# Shaping an antibody interface against an EthD domain protein

The starting design is an antibody Fv that sits across helix and loop residues of its target, an EthD domain-containing protein from Pleosporineae. All structures and binding effects here are model predictions, not experimental findings.

Target sequence: MVLPYFTALVFGTMLPGLNLTQYADHYDNVHIPLVKSLTGPNFPAVHTRHYFGGNPAFVNASYPVDWNSMATMEFRDQAHALTFLNIIGQPAAKAKIEEDEHLFMAHAPRTVIVGTDGSVSWP

Starting design: VH: QVQLVQSGAEVKKPGSSVKVSCKASGYDFTKDTLHWVRQAPGQGLEWMGIINLLYDVSYYNQRFKGRVTITADESTSTAYMELSSLRSEDTAVYYCARSYKTSQALLYWGQGTLVTVSS VL: DIVMTQTPLSLSVTPGQPASISCRSSQSLDVDLDNTPLHWYLQKPGQSPQLLIYKASERFSGVPDRFSGSGSGTDFTLKISRVEAEDVGVYYCMQSLLYPPTFGQGTKLEIK

Here is the predicted structure of the unmutated complex.
Amino acid sequence: MVLPYFTALVFGTMLPGLNLTQYADHYDNVHIPLVKSLTGPNFPAVHTRHYFGGNPAFVNASYPVDWNSMATMEFRDQAHALTFLNIIGQPAAKAKIEEDEHLFMAHAPRTVIVGTDGSVSWP
Amino acid sequence: QVQLVQSGAEVKKPGSSVKVSCKASGYDFTKDTLHWVRQAPGQGLEWMGIINLLYDVSYYNQRFKGRVTITADESTSTAYMELSSLRSEDTAVYYCARSYKTSQALLYWGQGTLVTVSS
Amino acid sequence: DIVMTQTPLSLSVTPGQPASISCRSSQSLDVDLDNTPLHWYLQKPGQSPQLLIYKASERFSGVPDRFSGSGSGTDFTLKISRVEAEDVGVYYCMQSLLYPPTFGQGTKLEIK
Repeated sequence: MVLPYFTALVFGTMLPGLNLTQYADHYDNVHIPLVKSLTGPNFPAVHTRHYFGGNPAFVNASYPVDWNSMATMEFRDQAHALTFLNIIGQPAAKAKIEEDEHLFMAHAPRTVIVGTDGSVSWP
Repeated sequence: QVQLVQSGAEVKKPGSSVKVSCKASGYDFTKDTLHWVRQAPGQGLEWMGIINLLYDVSYYNQRFKGRVTITADESTSTAYMELSSLRSEDTAVYYCARSYKTSQALLYWGQGTLVTVSS
Repeated sequence: DIVMTQTPLSLSVTPGQPASISCRSSQSLDVDLDNTPLHWYLQKPGQSPQLLIYKASERFSGVPDRFSGSGSGTDFTLKISRVEAEDVGVYYCMQSLLYPPTFGQGTKLEIK
């Protein structure tokens, strides 16, 4: 059974000087609304953000990571994902996204396309 | 039109402090980050620190930690870099610079401020 | 810190001839396709640095097309297809992947 969605992962690194609360608040309450406004109905069906590296209790020195967040974008299908990527890639939209990203990200986030190649197990 | 205009050259004695200003215009100062970079005579470029103007937080190159302070005054659209306990090695041109989007390339540079430390 | 190493440190070029400057990083600068945080600056005599190339290969607006950037991973190159008198100055590469951002030592370009 293939995943019900077309999936992409986005890895972000926090701009120095911010704490994880500021990073997450900006991402959740400024960046995502901006992306929603630019993409309208073509925003991902689900956009999940996981934040890490700011709580010592969960950061294991044996497993260092270079990122402070991983977002999961789940699209209805490949066509939905390609439409979204095309919209945010347009010069005007890209400029607005990049202007906001420089306020809270240390560099451009890394996007990994998984597609439908993932697996899921149910009880 | 984005402009960064810095304060004038200064001559300082060892052990003193210097505070260089960088007045910004042509954009929303409160939605920006500003960098400070210095260049000793005949030498390369050295990054000193960044201020996030939206959150009013700064981060410094560890080589300067304890001696450099970067602040801003939103009402005058001016950022400041203060370097304390000056040494002759601190003789340099000091630049403020604004990054270009998420690339973090430094696009807009001030004209530079020469700080000379001599007894 | 990521160490940026430029070669050569000095170039003397006959006008109209090509020039090539290498920049090598102590670790990979790869982040995402077409978003490599490696930038090139020219500092003309008596001036502030000016951005030429960002993200390894993107020419900034108004930069002549005789300038081009390439590379990925740890190896990057700035090329000038035909050097002109106005190209004199010191060229710097800079990485912005990790803080602190770091610059190469600079490459001084002079006209023969």

The prefixes H: and L: mark the binder's heavy and light chains, and target residues carry no prefix. Numbering is sequential along each chain.

In CDR-H2, H:Tyr55 lies against Leu18 and hydrogen-bonds to His26, H:Val57 and H:Tyr59 cover Gly17 and Pro16, and H:Asn52 bonds to the Leu103 backbone. H:Asp32 hydrogen-bonds to His102. In the light chain, L:Tyr99 rests on Leu15, Pro16 and Ala106, L:Leu97 meets His107, and L:Lys55 forms a salt bridge with Glu98. This design is the first running best.

## 1. H:Tyr55 to Trp

This substitution is predicted to impair binding greatly. Tyrosine contacts Leu18 and His26, whereas the tryptophan variant cannot be placed reliably. The larger indole may not fit the space.

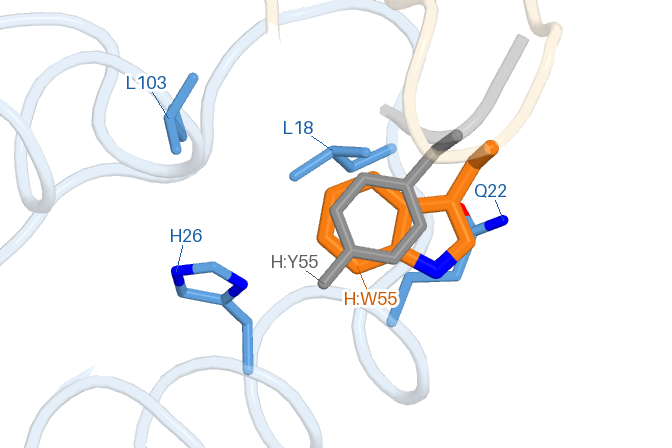
H:Tyr55 to Trp, with the old side chain gray, the new one orange, and target residues Leu18, Gln22, His26 and Leu103 blue. Dashes in these pictures mark polar contacts in a single prediction; some don't hold up in repeat predictions, and the text doesn't count them.

## 2. H:Thr102 to Pro

Predicted affinity decreases. The CDR-H3 threonine only grazes Glu98 and His102, and with proline the binding geometry becomes uncertain. Proline restricts the backbone and removes its amide hydrogen, which may disturb the loop.

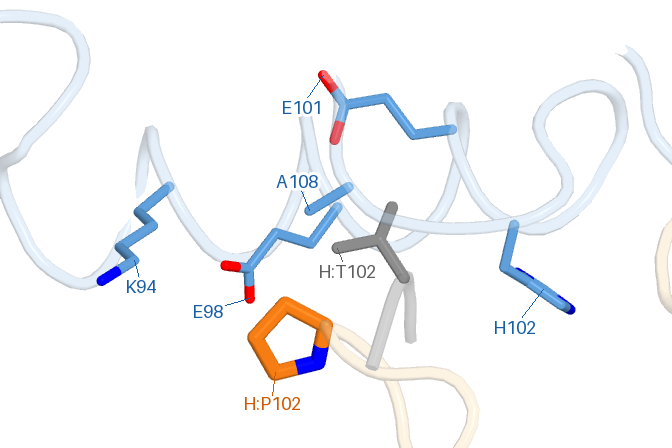
H:Thr102 to Pro, overlaid on the earlier pose near Glu98, Glu101 and His102.

## 3. H:Tyr59 to Met and H:Thr102 to Tyr

The pair is predicted to bind far worse, and no dependable complex emerges. Methionine replaces the ring covering Pro16, while tyrosine adds bulk near Glu98 and His102. Either could be responsible.

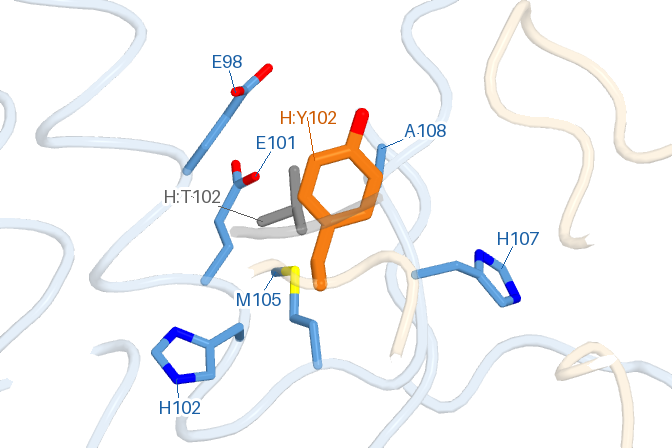
H:Thr102 to Tyr beside Glu98, Glu101, His102 and Ala108.

## 4. H:Tyr55 to Phe and L:Tyr99 to Phe

Predicted affinity is essentially unchanged, so the running best stays. H:Phe55 loses the hydrogen bond to His26 but still lies against it and Leu18, and adds Gln22. L:Phe99 keeps Leu15, Pro16 and Ala106. The rings seem to matter more than their hydroxyls.

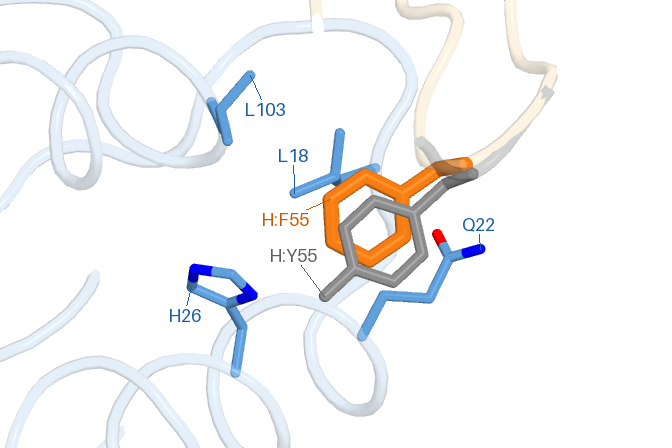
H:Tyr55 to Phe among Leu18, Gln22 and His26.

## 5. L:Pro37 to Leu

The modelled interaction gets stronger, and L:Leu37 is carried forward. Proline makes no lasting target contact, but leucine reaches from CDR-L1 to His107, offering a nonpolar surface to its ring.

Contacts also shift elsewhere. H:Thr33 and H:Ser99 gain hydrogen bonds to His102, and H:Thr102 settles against Ala108. L:Asp32 and L:Asn35 ease away from Arg110 and Ala108, and L:Lys55 is no longer close to the like-charged Lys94. The benefit may come partly from this resettling.

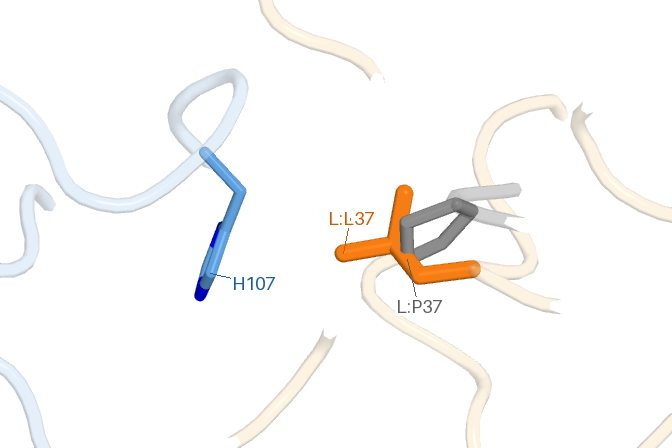
L:Pro37 to Leu next to His107.

## 6. H:Thr33 to Tyr and L:Leu97 to Tyr

This variant is far inferior by the score. H:Thr33 hydrogen-bonds to His102 and L:Leu97 leans on His107, but with two tyrosines the model finds no convincing arrangement. Large rings may crowd one or both histidines.

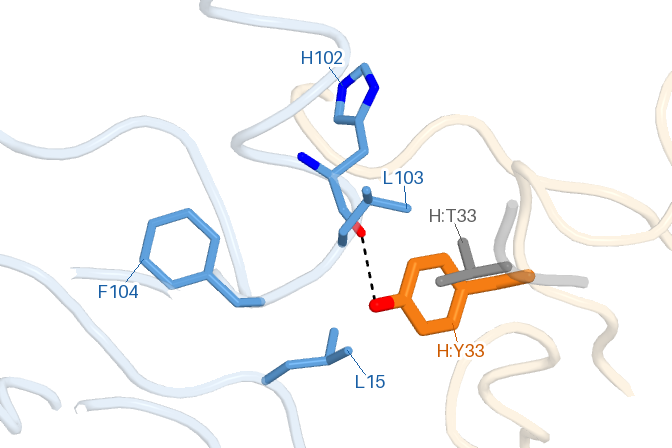
H:Thr33 to Tyr with Leu15, His102, Leu103 and Phe104.

## 7. L:Tyr99 to Met

Predicted affinity decreases sharply. In the running best, the tyrosine covers Pro16 and Ala106; the methionine variant has no reliable placement. Since phenylalanine keeps these contacts in trial 4, the patch probably prefers a flat ring to a flexible nonpolar chain.

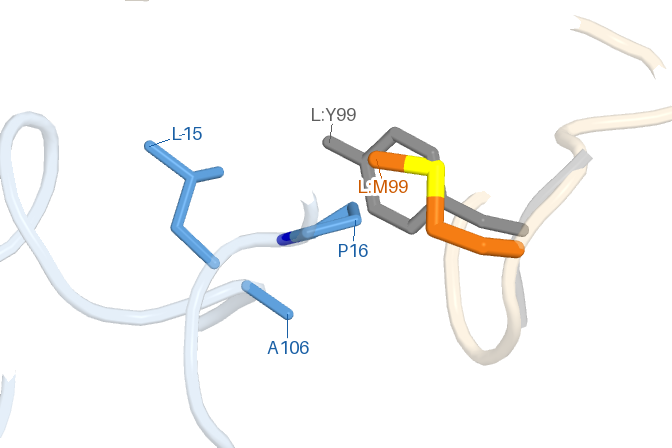
L:Tyr99 to Met, superposed on the earlier pose beside Leu15, Pro16 and Ala106.

## 8. H:Tyr55 to Lys and L:Leu37 to Asp

The modelled interaction gets much weaker. Charged groups replace both the ring against Leu18 and His26 and the leucine against His107, leaving the complex poorly defined. Burying a charge is costly, which could explain trouble at either site.

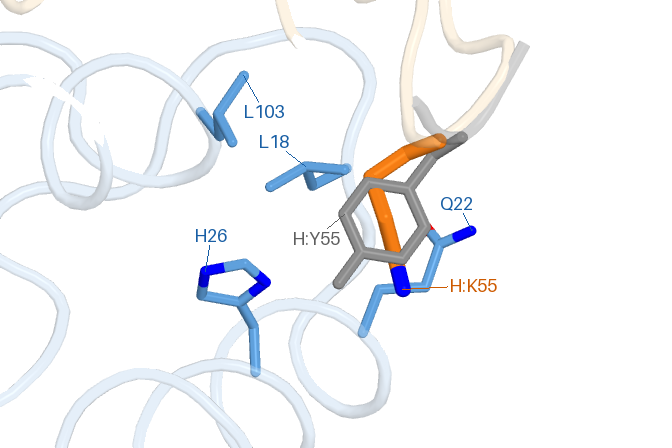
H:Tyr55 to Lys, overlaid on the earlier pose near Leu18, Gln22 and His26.

## 9. L:Asn35 to Thr and L:Leu98 to Val

Together these are predicted to impair binding. L:Asn35 brushes Ala108 and L:Leu98 brushes Val65 and Asp66, while neither replacement holds a target contact. Such faint contacts do little to explain the decline.

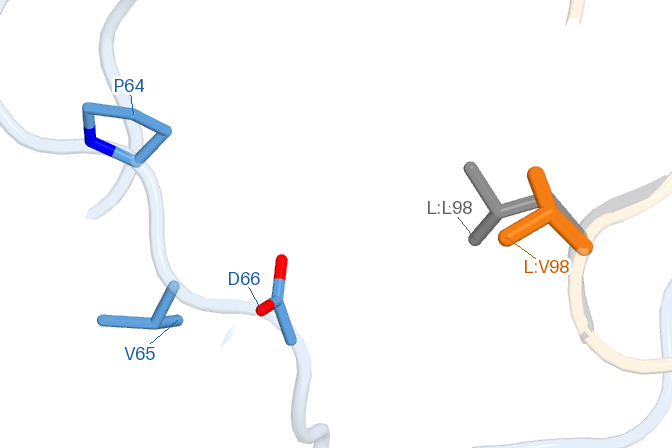
L:Leu98 to Val near Pro64, Val65 and Asp66.

## 10. H:Tyr55 to Gln

The variant is predicted to bind far worse, and its position on the target is unresolved. Glutamine can form hydrogen bonds but has no aromatic face for Leu18 and His26. Taken with the phenylalanine and tryptophan results, this suggests a site suited to a single six-membered ring.

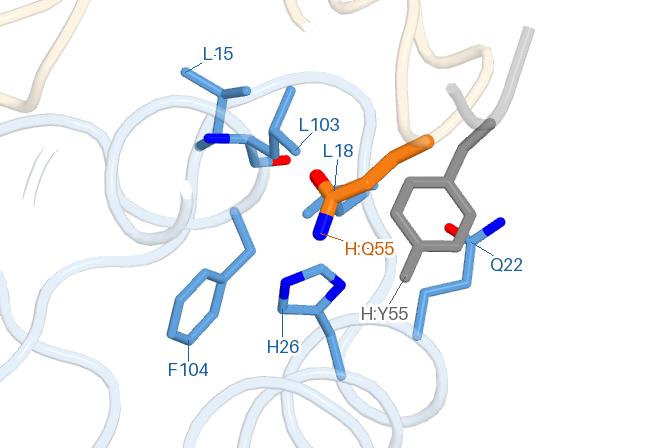
H:Tyr55 to Gln, laid onto the earlier pose among Leu18, Gln22 and His26.

## 11. H:Ser58 to Thr and L:Ser28 to Ala

The result is inferior by the score. H:Ser58 only skims Gly17 and L:Ser28 has no persistent contact, yet the variant cannot be positioned with confidence. The contacts do not explain this.

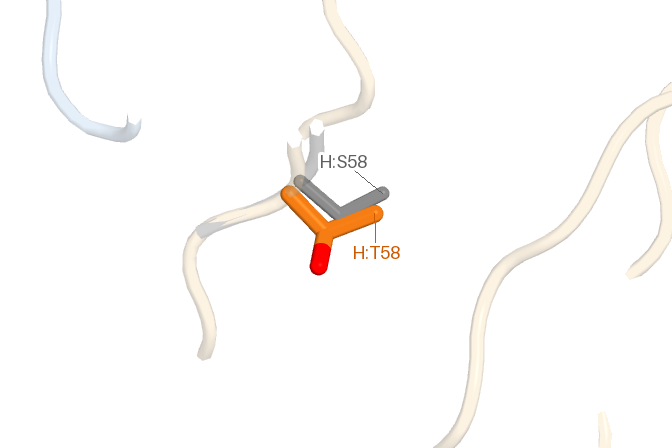
H:Ser58 to Thr, with no target residue close enough to draw.

## 12. H:Tyr55 to Arg and L:Asn35 to Gln

A large decrease in predicted affinity follows, with no trustworthy geometry. L:Asn35 has only a glancing contact with Ala108, so removing the ring from Leu18 and His26 is the likelier cause, though the pair does not isolate it.

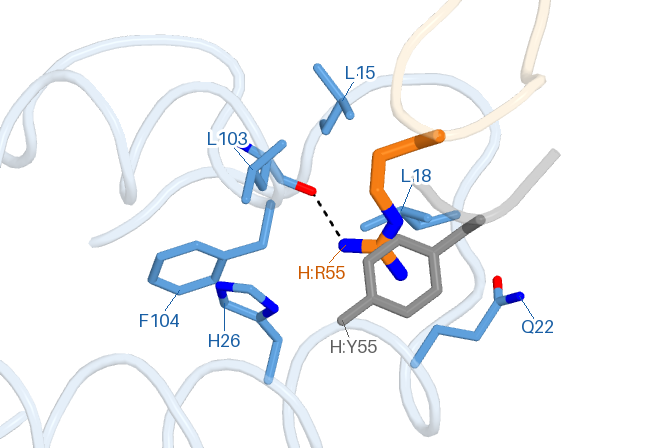
H:Tyr55 to Arg beside Leu18, Gln22 and His26.

## 13. H:Tyr100 to Lys and H:Thr102 to Asn

This pair is predicted to improve binding, and both substitutions join the running best. H:Lys100 lies against Glu99, where tyrosine had no regular contact, and its positive charge plausibly suits this acidic helix. H:Asn102 keeps threonine's contact with Glu98 and its backbone bond with Ala108, and adds a hydrogen bond to Glu101.

Nearby, H:Gln104 trades a bond to the Ala106 backbone for one to the His102 backbone, H:Ser99 now bonds to His102 through its own backbone, and H:Leu54 loses contact with Leu103. Neither substitution can be credited alone.

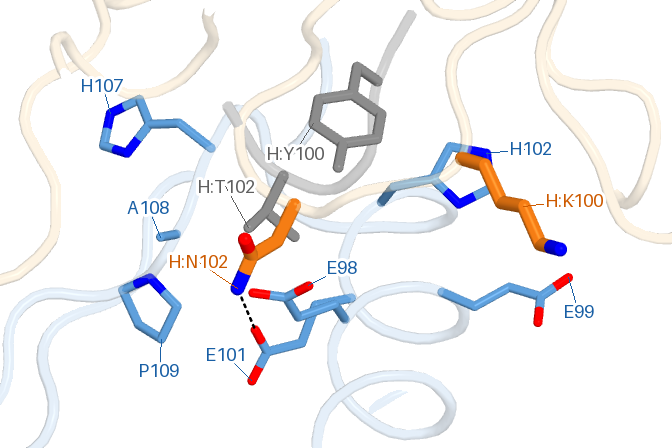
H:Tyr100 to Lys and H:Thr102 to Asn with Glu98, Glu99, Glu101 and Ala108.

## 14. H:Asn52 to Ser

With serine, the modelled interaction gets far weaker. Asparagine hydrogen-bonds to the Leu103 backbone, whereas the variant lacks a credible bound arrangement. Serine is also polar but is probably too short to reach.

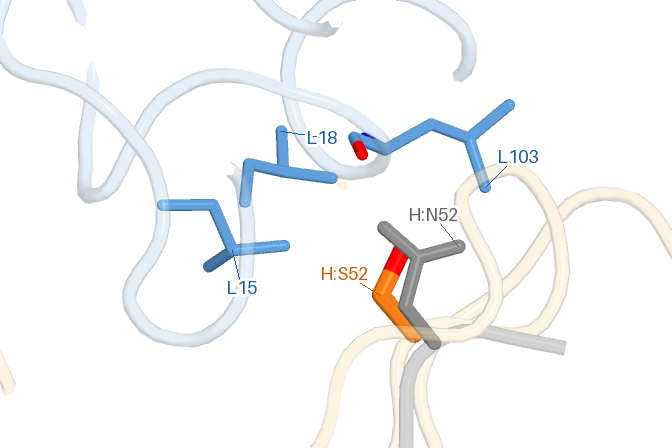
H:Asn52 to Ser, superposed on the earlier pose near Leu15, Leu18 and Leu103.

## 15. L:Asp32 to Tyr and L:Leu97 to Phe

These substitutions are predicted to impair binding severely. L:Asp32 lightly touches Pro109, Arg110 and Thr111, and L:Leu97 sits against His107; the new contacts cannot be assigned. As in trial 6, a ring replacing L:Leu97 may be too bulky, but both trials include a second substitution.

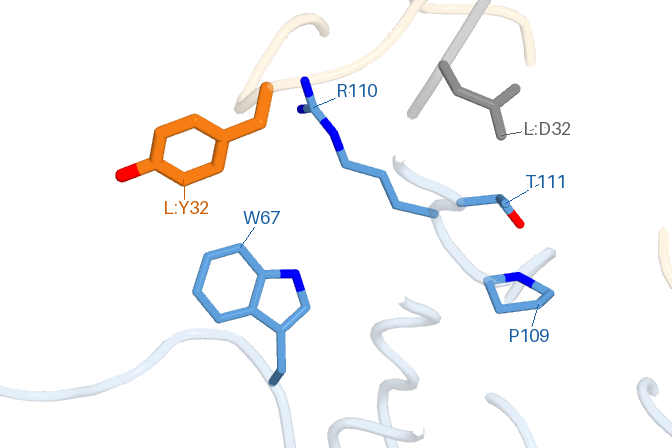
L:Asp32 to Tyr, overlaid on the earlier pose near Trp67, Pro109, Arg110 and Thr111.

## 16. H:Asp32 to Ser and L:Tyr99 to Phe

Predicted affinity increases, and both substitutions are kept. H:Ser32 gives up the hydrogen bond to His102 and only grazes Leu103. L:Phe99 retains Pro16 and Ala106 and adds Leu15. A better nonpolar fit may help, as may removing a negative charge near an acidic helix. L:Phe99 is also part of the neutral pair in trial 4, so its share is uncertain.

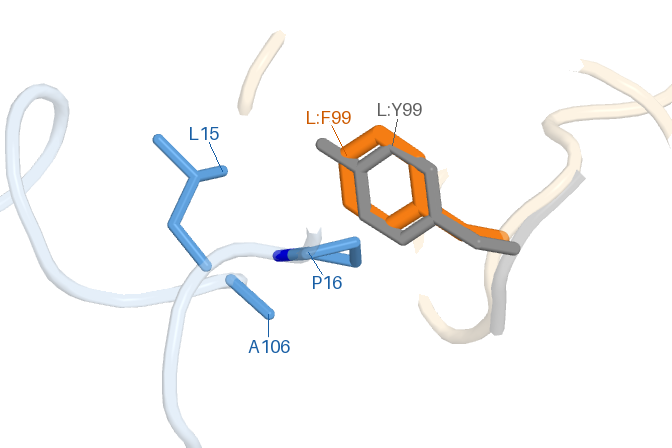
L:Tyr99 to Phe beside Leu15, Pro16 and Ala106.

## The final design and what the target favors

The overall best carries L:Pro37 to Leu, H:Tyr100 to Lys, H:Thr102 to Asn, H:Asp32 to Ser and L:Tyr99 to Phe. It is predicted to bind far better than the start, with moderate confidence in the modelled interface.

Final design: VH: QVQLVQSGAEVKKPGSSVKVSCKASGYDFTKSTLHWVRQAPGQGLEWMGIINLLYDVSYYNQRFKGRVTITADESTSTAYMELSSLRSEDTAVYYCARSKKNSQALLYWGQGTLVTVSS VL: DIVMTQTPLSLSVTPGQPASISCRSSQSLDVDLDNTLLHWYLQKPGQSPQLLIYKASERFSGVPDRFSGSGSGTDFTLKISRVEAEDVGVYYCMQSLLFPPTFGQGTKLEIK

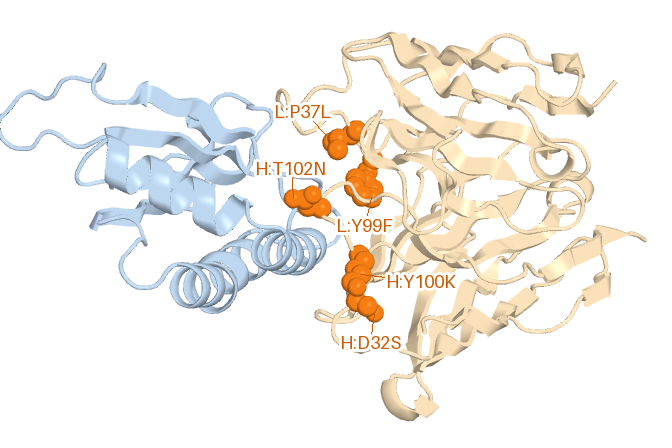
The final complex, with the target pale blue, the binder pale orange and side chains that differ from the start as orange spheres.

The predictions favor six-membered aromatic rings at two sites: H:Tyr55 against Leu18, Gln22 and His26, and L:Phe99 against Leu15, Pro16 and Ala106. Around His107 they favor the aliphatic side chains of L:Leu37 and L:Leu97.

Along the helix from Glu98 to Leu103, they favor hydrogen bonding and positive charge. H:Asn52 reaches the Leu103 backbone, H:Thr33 bonds to His102, H:Asn102 bonds to Glu101, and H:Lys100 and L:Lys55 meet Glu99 and Glu98.

They disfavor enlarging H:Tyr55, replacing either ring with a flexible chain, shortening H:Asn52, or putting proline in place of H:Asn102. Less certainly, because the evidence comes from paired substitutions, they also argue against bulky rings in place of H:Thr33 or L:Leu97 and an acidic side chain in place of L:Leu37.